# Reshaping an antibody against UPF0102 protein FD169_7

Our starting design is an antibody Fv that sits across strands and loops of the Bacillota protein FD169_7, of the UPF0102 family, with one heavy-chain loop reaching a neighbouring helix. Every structure and outcome here is computed, and none has been checked by experiment.

Target: MNKQALGQRGEVLACDYLRSTGHHIVCTNYRTRRGEIDIIAIKDGVLTFVEVKYRTDLELGHPAEAITKSKLSKFRITVLEYLQQKEIPAFSDMKFDAITILEYPGQPPQLELFEHILGP

Starting design: VH: EVQLQQSGAELVRPGASVKLSCTASGFDITDYSMHWVKQRPEQGLEWIGRIIPFFGLTRYAPKFQDKATITADTSSNTAYLQLSSLTSEDTAVYYCTRSNATRGGAIDYWGQGTTLTVSS VL: DIQMTQTTSSLSASLGDRVTISCRASQDVGNLVNWYQQKPDGTVKLLIYYTSRLHSGVPSRFSGSGSGTDYSLTISNLEQEDIATYFCQQSLGGLFTFGGGTKLEIK

A model of the two together, with the target as the first chain:
Amino acid sequence: MNKQALGQRGEVLACDYLRSTGHHIVCTNYRTRRGEIDIIAIKDGVLTFVEVKYRTDLELGHPAEAITKSKLSKFRITVLEYLQQKEIPAFSDMKFDAITILEYPGQPPQLELFEHILGP
Amino acid sequence: EVQLQQSGAELVRPGASVKLSCTASGFDITDYSMHWVKQRPEQGLEWIGRIIPFFGLTRYAPKFQDKATITADTSSNTAYLQLSSLTSEDTAVYYCTRSNATRGGAIDYWGQGTTLTVSS
Amino acid sequence: DIQMTQTTSSLSASLGDRVTISCRASQDVGNLVNWYQQKPDGTVKLLIYYTSRLHSGVPSRFSGSGSGTDYSLTISNLEQEDIATYFCQQSLGGLFTFGGGTKLEIK
């Protein structure tokens, strides 16, 4: 499975996980000239902005890698641009999460939610 | 134990400015939204505004747009409310509060309040 | 600016009663309504969020309901500790507005 197909599989699995926990998916792959957001979801009036990280045990690196300052800056700007749109759902608050997916050969995928990916 | 420790009572003259502080313990303010709420004697609660310290993103009630400035210092885990051009209408108790995205963005902790008295 | 109206400013009821406190929004707020209890000593606690979600540690005799512009808090089997002022609050678009409050007293 090439890297593009793995990314698409990761987003499908993350969306299914979010739905299973009561979220409604607002959109996927939101992009501007300044950055991108993998999933935007809503639950109980809270907009959740999600970064999806997909890895196999055959790849070097860990799914819970820290987000660089540069990537964080682009993510922040892209969130602010999304919030200026007129057709966003009614919301009271926001949170910023990661879903990591580790898929070992011959095993079902292992998903983990990391809340507040952008905190200290 | 979650606590919001607010600065002490203030007595100020009309036309002055004041800066109230609120230091959090038991949680990191970068993981939450911090709000300020006004309560005049024998009256209801009035929302002033909030900051999302992670983004430095503020929102104010229209009535307070030109009155209040909310800031945060994440290194000291402290939120601030600055009130300018004080009048007798600003005499009130001011509550520092936190909202919680896992509670639909509702306010789940309140500080003890700071009494501000504006008199000539 | 969205207004939240609690037309009943005070209520008197007996222990064991069922009490309903009403709150009306000036426009549809999409179920983004929370309820708070302020005790006589000034302490404020969250009771209900997102119209009907019970906050952890809150007794199950508290419940919330509503939609659109009309919302309510219900206390079943009223107890002495329920002496307080109750506030509704809307949070649409992250712009909060409180109702005027309803003071509950026990006969």
């Amino acid at each position: 499975m090439n890297k593009q197909a793995l990314g698409q599989r990761g987003e499908v699995l993350a969306c299914d996980y979010l739905r299973s926990t009561g979220h409604h998916i607002v959109c996927t792959n939101y992009r501007t000239r300044r950055g991108e957001i993998d999933i935007i979801a809503i639950k109980d009036g809270v907009l959740t902005f999600v970064e999806v990280k997909y890895r196999t045990d055959l790849e070097l690196g860990h799914p819970a890698e820290a987000i660089t300052k540069s990537k964080l800056s682009k993510f922040r700007i892209t969130v602010l641009e999304y919030l200026q749109q007129k057709e966003i759902p009614a919301f009271s608050d926001m949170k910023f999460d990661a879903i990591t997916i580790l898929e070992y050969p011959g095993q079902p995928p292992q998903l983990e939610l990391f809340e507040h990916i952008l905190g200290p | 134990e979650v606590q919001l420790q607010q600065s002490g009572a203030e007595l100020v003259r009309p036309g002055a400015s004041v800066k109230l502080s609120c230091t959090a313990s038991g949680f990191d303010i970068t993981d939450y939204s911090m709000h300020w709420v006004k309560q005049r004697p024998e009256q209801g609660l009035e929302w002033i505004g909030r900051i999302i310290p992670f983004f430095g993103l503020t929102r104010y009630a229209p009535k307070f747009q030109d009155k209040a400035t909310i800031t945060a210092d994440t290194s000291s885990n402290t939120a601030y409310l600055q009130l300018s051009s004080l009048t007798s209408e600003d005499t009130a108790v001011y509550y520092c509060t936190r909202s919680n995205a896992t509670r639909g963005g509702a306010i789940d902790y309140w500080g003890q309040g700071t009494t501000l008295t504006v008199s000539s | 600016d969205i207004q939240m109206t609690q037309t009943t400013s005070s209520l008197s009821a007996s222990l064991g009663d069922r009490v309903t406190i009403s709150c009306r929004a000036s426009q549809d707020v999409g179920n983004l309504v929370n309820w708070y209890q302020q005790k006589p000593d000034g302490t404020v606690k969250l009771l209900i969020y997102y119209t009907s979600r019970l906050h952890s540690g809150v007794p199950s005799r508290f419940s919330g309901s509503g939609s659109g512009t009309d919302y309510s808090l219900t206390i079943s089997n009223l107890e002495q500790e329920d002496i307080a002022t109750y506030f509704c609050q809307q949070s649409l678009g992250g712009l909060f507005t409180f109702g005027g409050g309803t003071k509950l007293e026990i006969k």

We number sequentially along each chain. At the centre, heavy-chain Ser33 and Ser99 hydrogen-bond to target Asp93. On one flank, heavy-chain Phe55 rests against target Arg76; on the other, light-chain Arg53 forms a salt bridge with target Asp44.

## Step 1: heavy-chain Thr30Ile and Asp31Asn

Thr30 grazes target Gly119 and Pro120, while Asp31 leans on target His116.

The pair is predicted to bind better and becomes the running best. Both new residues pack against target Leu118, and Asn31 hydrogen-bonds to the target backbone at His116 and Leu118. A hydrophobic side chain beside a neutral amide seems to suit this tail.

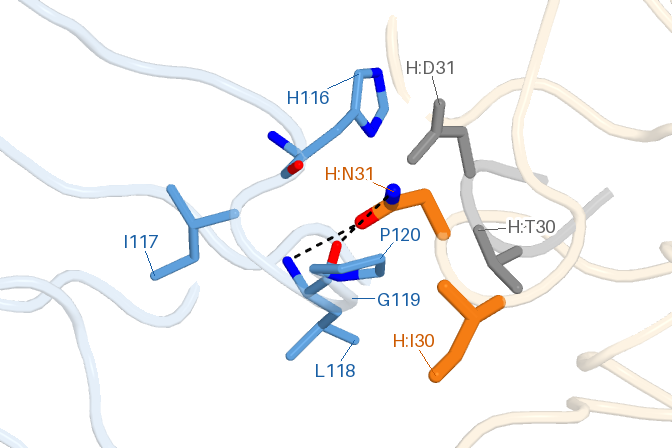
Heavy-chain Thr30Ile and Asp31Asn near target His116 and Leu118, with old side chains gray, new ones orange and the target blue. These views use one predicted model apiece and draw its polar contacts as dashes; a bond that most other predictions lack is treated as absent in the text.

## Step 2: heavy-chain Asn100Asp; light-chain Ser91Asn

Both contacts are marginal: Asn100 with target Asp93 and His116, Ser91 with target Phe91 and Ser92.

The variant scores about level with the running best, which stays. Asn91 settles against target Ser92, apparently adding little, and Asp100 remains peripheral.

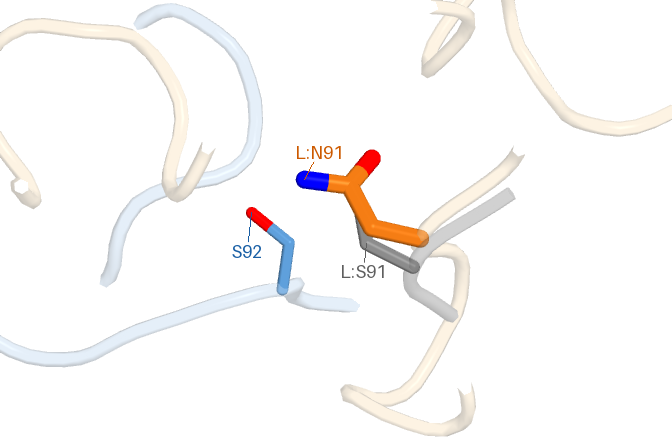
Light-chain Ser91Asn beside target Ser92.

## Step 3: heavy-chain Ser99Asp and Gly104Ser; light-chain Tyr50Val

Ser99 hydrogen-bonds to target Asp93, Gly104's backbone bonds to target Ser92, and Tyr50 covers target Asp44.

We get a large predicted loss and no reliable placement. Repulsion between the two aspartates is one plausible cause.

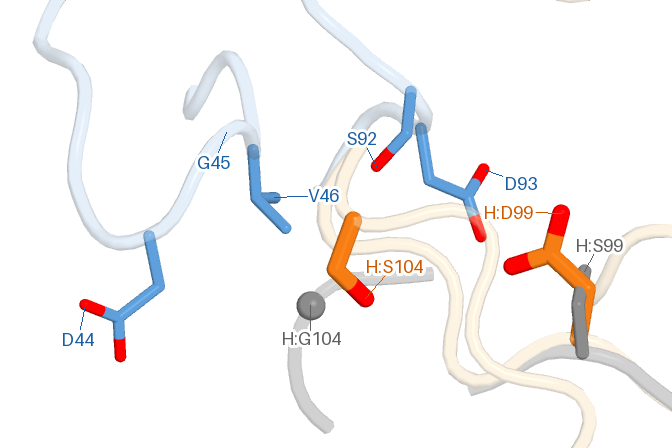
Heavy-chain Ser99Asp and Gly104Ser, overlaid on the earlier pose near target Ser92 and Asp93.

## Step 4: heavy-chain Tyr32Leu; light-chain Leu32Tyr and Tyr50Arg

The original residues touch target His116, Gly45 and Asp44, respectively.

The modelled interaction gets much weaker, and its geometry becomes uncertain. Arginine near an aspartate sounds attractive, but the new tyrosine may crowd that same target loop.

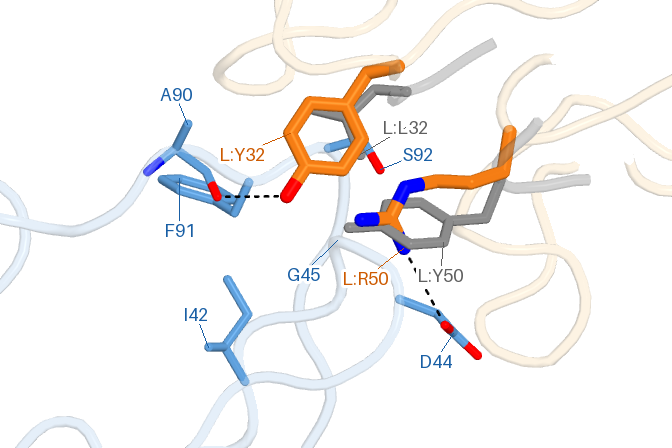
Light-chain Leu32Tyr and Tyr50Arg near target Asp44 and Gly45.

## Step 5: heavy-chain Ser33Asn and Asn100Thr

Ser33 hydrogen-bonds to target Asp93, which Asn100 only brushes.

This scores far below the running best. With no dependable complex to inspect, the contacts cannot tell us why.

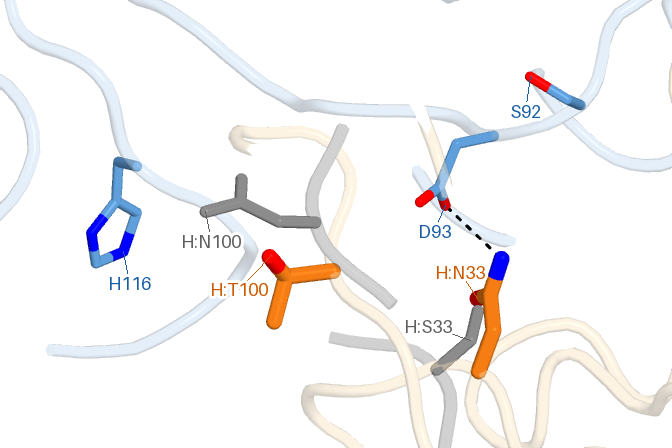
Heavy-chain Ser33Asn and Asn100Thr near target Asp93 and His116.

## Step 6: heavy-chain Ser33Val, Phe55Met and Gly104Ile

Phe55 nestles among target Arg76, Val79, Leu80, Met94 and Phe96. Ser33 and Gly104 hold target Asp93 and Ser92.

The combination is computed to be strongly unfavorable, leaving the docking unresolved. Valine lacks serine's hydroxyl, and isoleucine may not fit where glycine does.

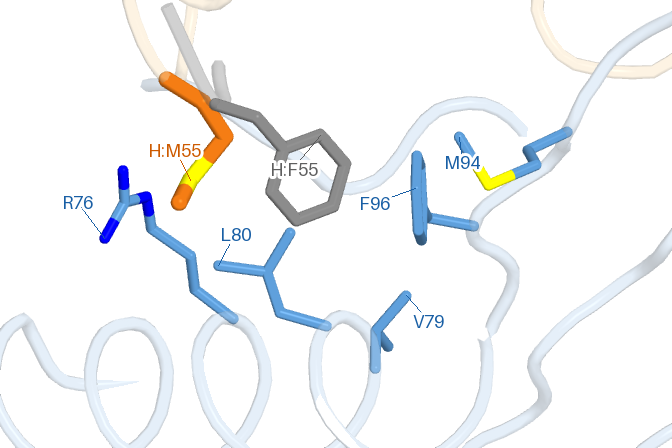
Heavy-chain Phe55Met, overlaid on the earlier pose near target Val79 and Met94.

## Step 7: heavy-chain Gly104His; light-chain Leu32Tyr and Ser91Thr

Gly104 bonds to target Ser92, which Ser91 skims, and Leu32 lies against target Gly45.

Predicted binding is far worse, with no convincing arrangement. Two added rings may overfill this close approach.

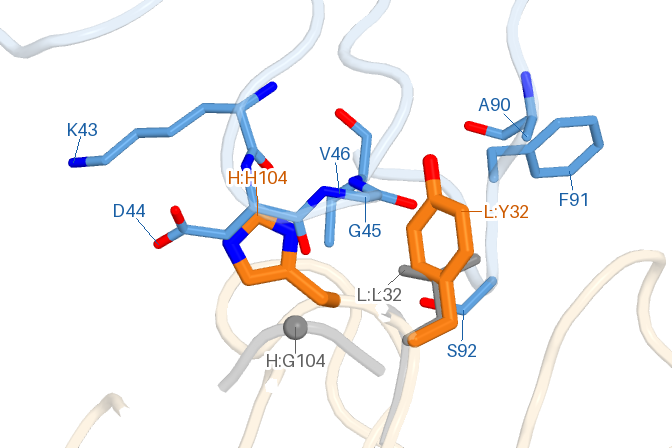
Light-chain Leu32Tyr and heavy-chain Gly104His, overlaid on the earlier pose near target Gly45 and Ser92.

## Step 8: heavy-chain Ser99Trp; light-chain Leu32Tyr and Arg53Gly

Ser99 bonds to target Asp93, Leu32 meets target Gly45, and Arg53 pairs with target Asp44.

The predicted loss is large, and the pose doubtful. Glycine cannot keep the salt bridge, and tryptophan probably crowds the polar centre.

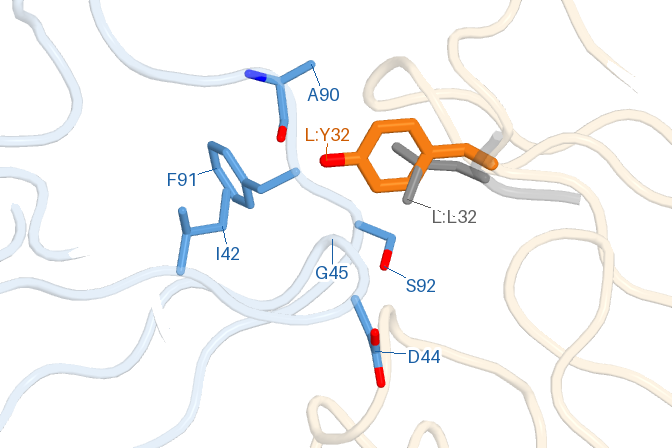
Light-chain Leu32Tyr, overlaid on the earlier pose near target Gly45 and Phe91.

## Step 9: heavy-chain Ser33Asp, Phe55Asn and Ala101Val

Ser33 engages target Asp93, Phe55 fills the hydrophobic patch, and Ala101 fits against target Val46, Asp93 and Lys95.

The design scores far below the running best, without a trustworthy structure. Acid facing acid, and an amide in greasy surroundings, are both likely liabilities.

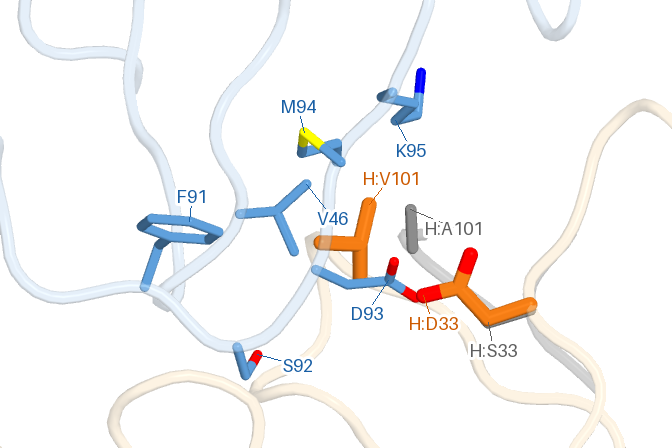
Heavy-chain Ser33Asp and Ala101Val, overlaid on the earlier pose near target Asp93 and Lys95.

## Step 10: heavy-chain Asp28Ser and Ile52Phe; light-chain Leu92Tyr

Asp28 currently has no lasting contact. Ile52 touches target Met94, and Leu92 target Ala90.

The modelled interaction gets stronger, so we carry all three mutations forward. Ser28 reaches target Pro120, and both aromatics keep their predecessors' partners. Unmutated heavy-chain Arg50 now forms a salt bridge with target Asp93 and bonds to target Ser92's backbone, while heavy-chain Ser33 loses its hydrogen bond. Heavy-chain Asn31 trades packing on target Leu118 for a bond to target Gly119's backbone. The benefit may therefore be largely indirect.

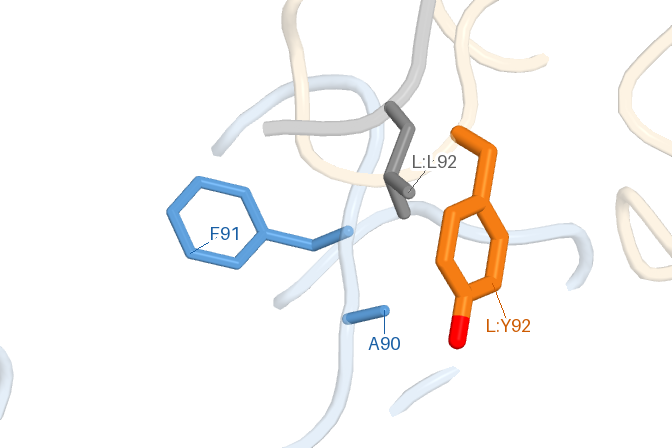
Light-chain Leu92Tyr beside target Ala90 and Phe91.

## Step 11: heavy-chain Ser28Ile and Ser33Asn; light-chain Ser91Gln

Ser28 rests on target Pro120; Ser33 and Ser91 hardly reach target Asp93 and Ser92.

This variant is predicted to bind worse. Ile28 keeps its contact, and Asn33 and Gln91 hydrogen-bond to target Asp93 and Ser92. But notice that heavy-chain Arg50 loses those same partners: the new bonds may displace better ones.

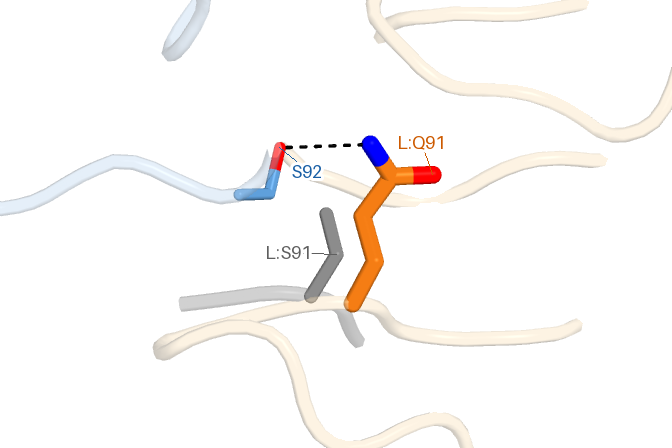
Light-chain Ser91Gln beside target Ser92.

## Step 12: heavy-chain Tyr32Phe and Phe55Trp; light-chain Leu32Phe

Tyr32 leans on target His116, Phe55 on the hydrophobic patch, and Leu32 on target Gly45.

The result is a large predicted loss. Heavy-chain Phe32 lets go of target His116, and light-chain Phe32 spreads onto target Asp44. Trp55 exchanges target Leu80 and Phe96 for Phe75 and Leu118. Bigger rings seem to shift the fit without improving it.

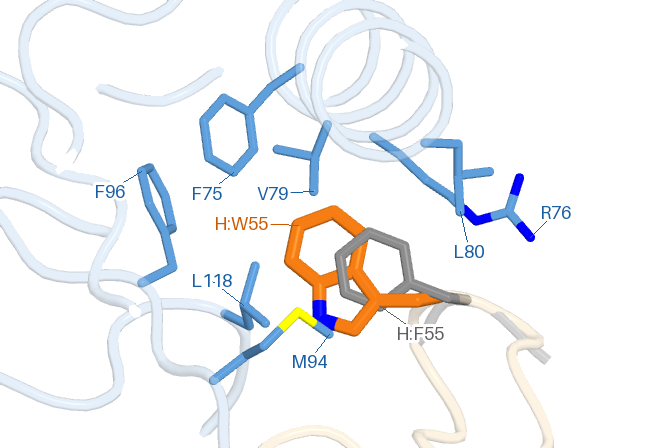
Heavy-chain Phe55Trp among target Phe75, Arg76, Val79 and Met94.

## Step 13: heavy-chain Asn31Met, Phe55Gln and Thr102Gln

Asn31 bonds to the target backbone at Leu118 and Gly119, Phe55 occupies its patch, and Thr102 touches target Lys95.

The modelled interaction weakens sharply, and no clear pose emerges. Losing both the bonding amide and the aromatic ring is a likely explanation.

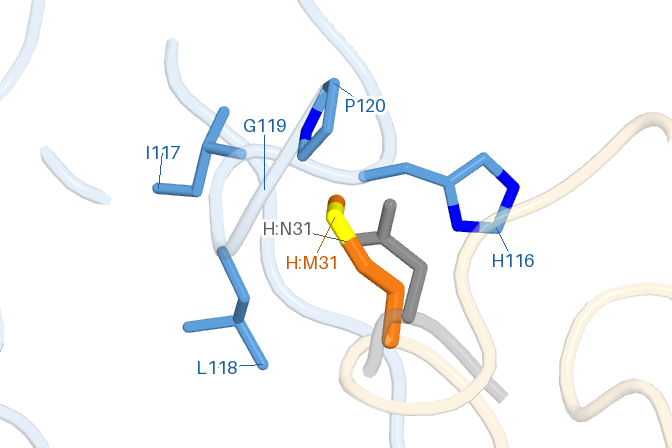
Heavy-chain Asn31Met, overlaid on the earlier pose near target Leu118 and Gly119.

## Step 14: heavy-chain Tyr32Leu and Gly105Ser; light-chain Ser91Val

Tyr32 contacts target His116, while Gly105 and Ser91 sit at the fringe of target Ser92.

Predicted binding is essentially unchanged, and the running best stands. Leu32 loosens its contact; Ser105 hydrogen-bonds to target Ser92, and Val91 packs there too. Heavy-chain Gly104 and light-chain Gly93 lose backbone bonds, so gains and losses may cancel. Tyr32Leu's tolerance here also points toward the light-chain mutations in step 4.

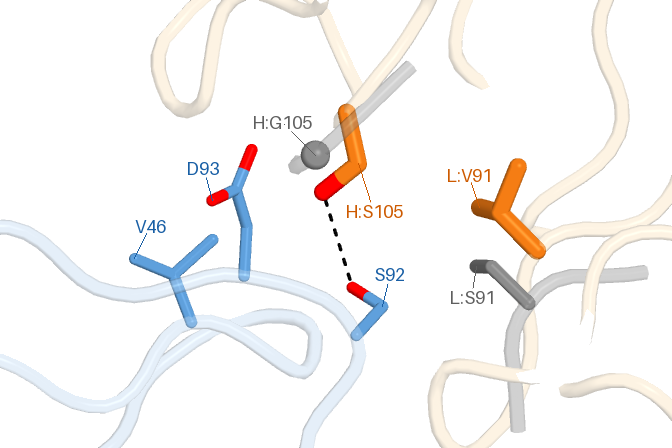
Heavy-chain Gly105Ser and light-chain Ser91Val around target Ser92.

## Step 15: heavy-chain Thr102Pro; light-chain Gly94Leu

Thr102 lies against target Lys95, and Gly94 bonds backbone to backbone with target Phe91.

The pair is computed to be very unfavorable, with no credible placement. Adding proline and removing glycine both restrict the backbone, which could distort these loops.

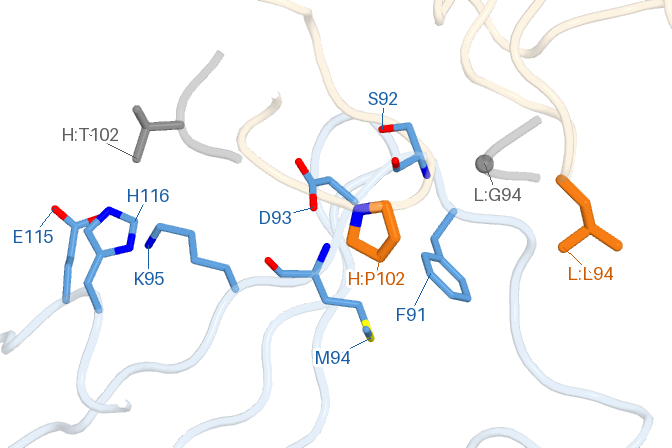
Heavy-chain Thr102Pro and light-chain Gly94Leu, overlaid on the earlier pose near target Lys95 and Phe91.

## Step 16: heavy-chain Phe55Tyr and Thr102Asp; light-chain Phe96Tyr

Phe55 sits in the hydrophobic patch, Thr102 meets target Lys95, and light-chain Phe96 just grazes target Ser92.

This scores above the running best and replaces it. Asp102 forms a salt bridge with target Lys95 and hydrogen-bonds to target His116, despite the like charge of target Glu115 nearby. Tyr96 bonds to target Ser92's backbone, and Tyr55 retains most of the old packing. The added polar contacts probably help, though we cannot separate the three mutations.

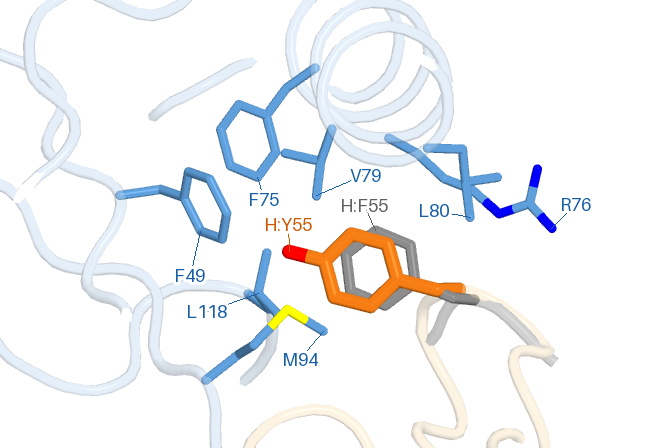
Heavy-chain Phe55Tyr among target Arg76, Val79, Leu80 and Met94.

## What this target wants

The best design combines steps 1, 10 and 16, and is predicted to bind far better than the start.

Final design: VH: EVQLQQSGAELVRPGASVKLSCTASGFSIINYSMHWVKQRPEQGLEWIGRIFPFYGLTRYAPKFQDKATITADTSSNTAYLQLSSLTSEDTAVYYCTRSNADRGGAIDYWGQGTTLTVSS VL: DIQMTQTTSSLSASLGDRVTISCRASQDVGNLVNWYQQKPDGTVKLLIYYTSRLHSGVPSRFSGSGSGTDYSLTISNLEQEDIATYFCQQSYGGLYTFGGGTKLEIK

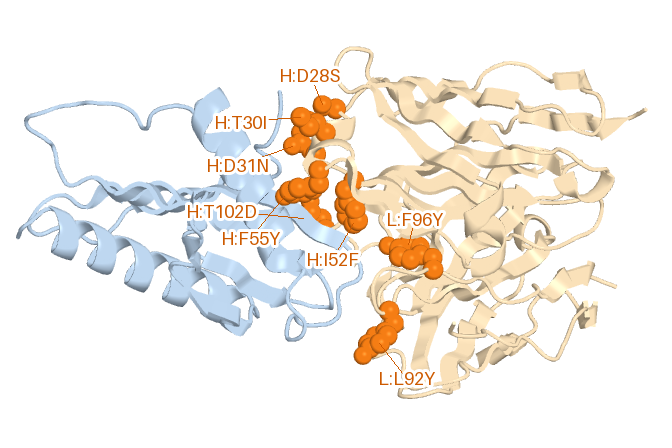
The final complex, with the target pale blue, the binder pale orange and mutated side chains as orange spheres.

Around target Ser92 and Asp93, the predictions favor polar partners: heavy-chain Arg50 and Ser99, the backbone of heavy-chain Gly104, and light-chain Tyr96. They also favor opposite charges, with heavy-chain Asp102 facing target Lys95 and light-chain Arg53 facing target Asp44.

For the target's helix and Met94, they favor single aromatic rings at heavy-chain 52, 54 and 55. For its tail, they favor hydrophobic heavy-chain Ile30 beside the backbone-binding amide of Asn31.

They disfavor designs with acids facing target Asp93, aromatics at light-chain 32, tryptophan or nonaromatic residues at heavy-chain 55, or replacements for heavy-chain Gly104 and light-chain Gly94. Because every step combines mutations, each of these preferences remains an inference.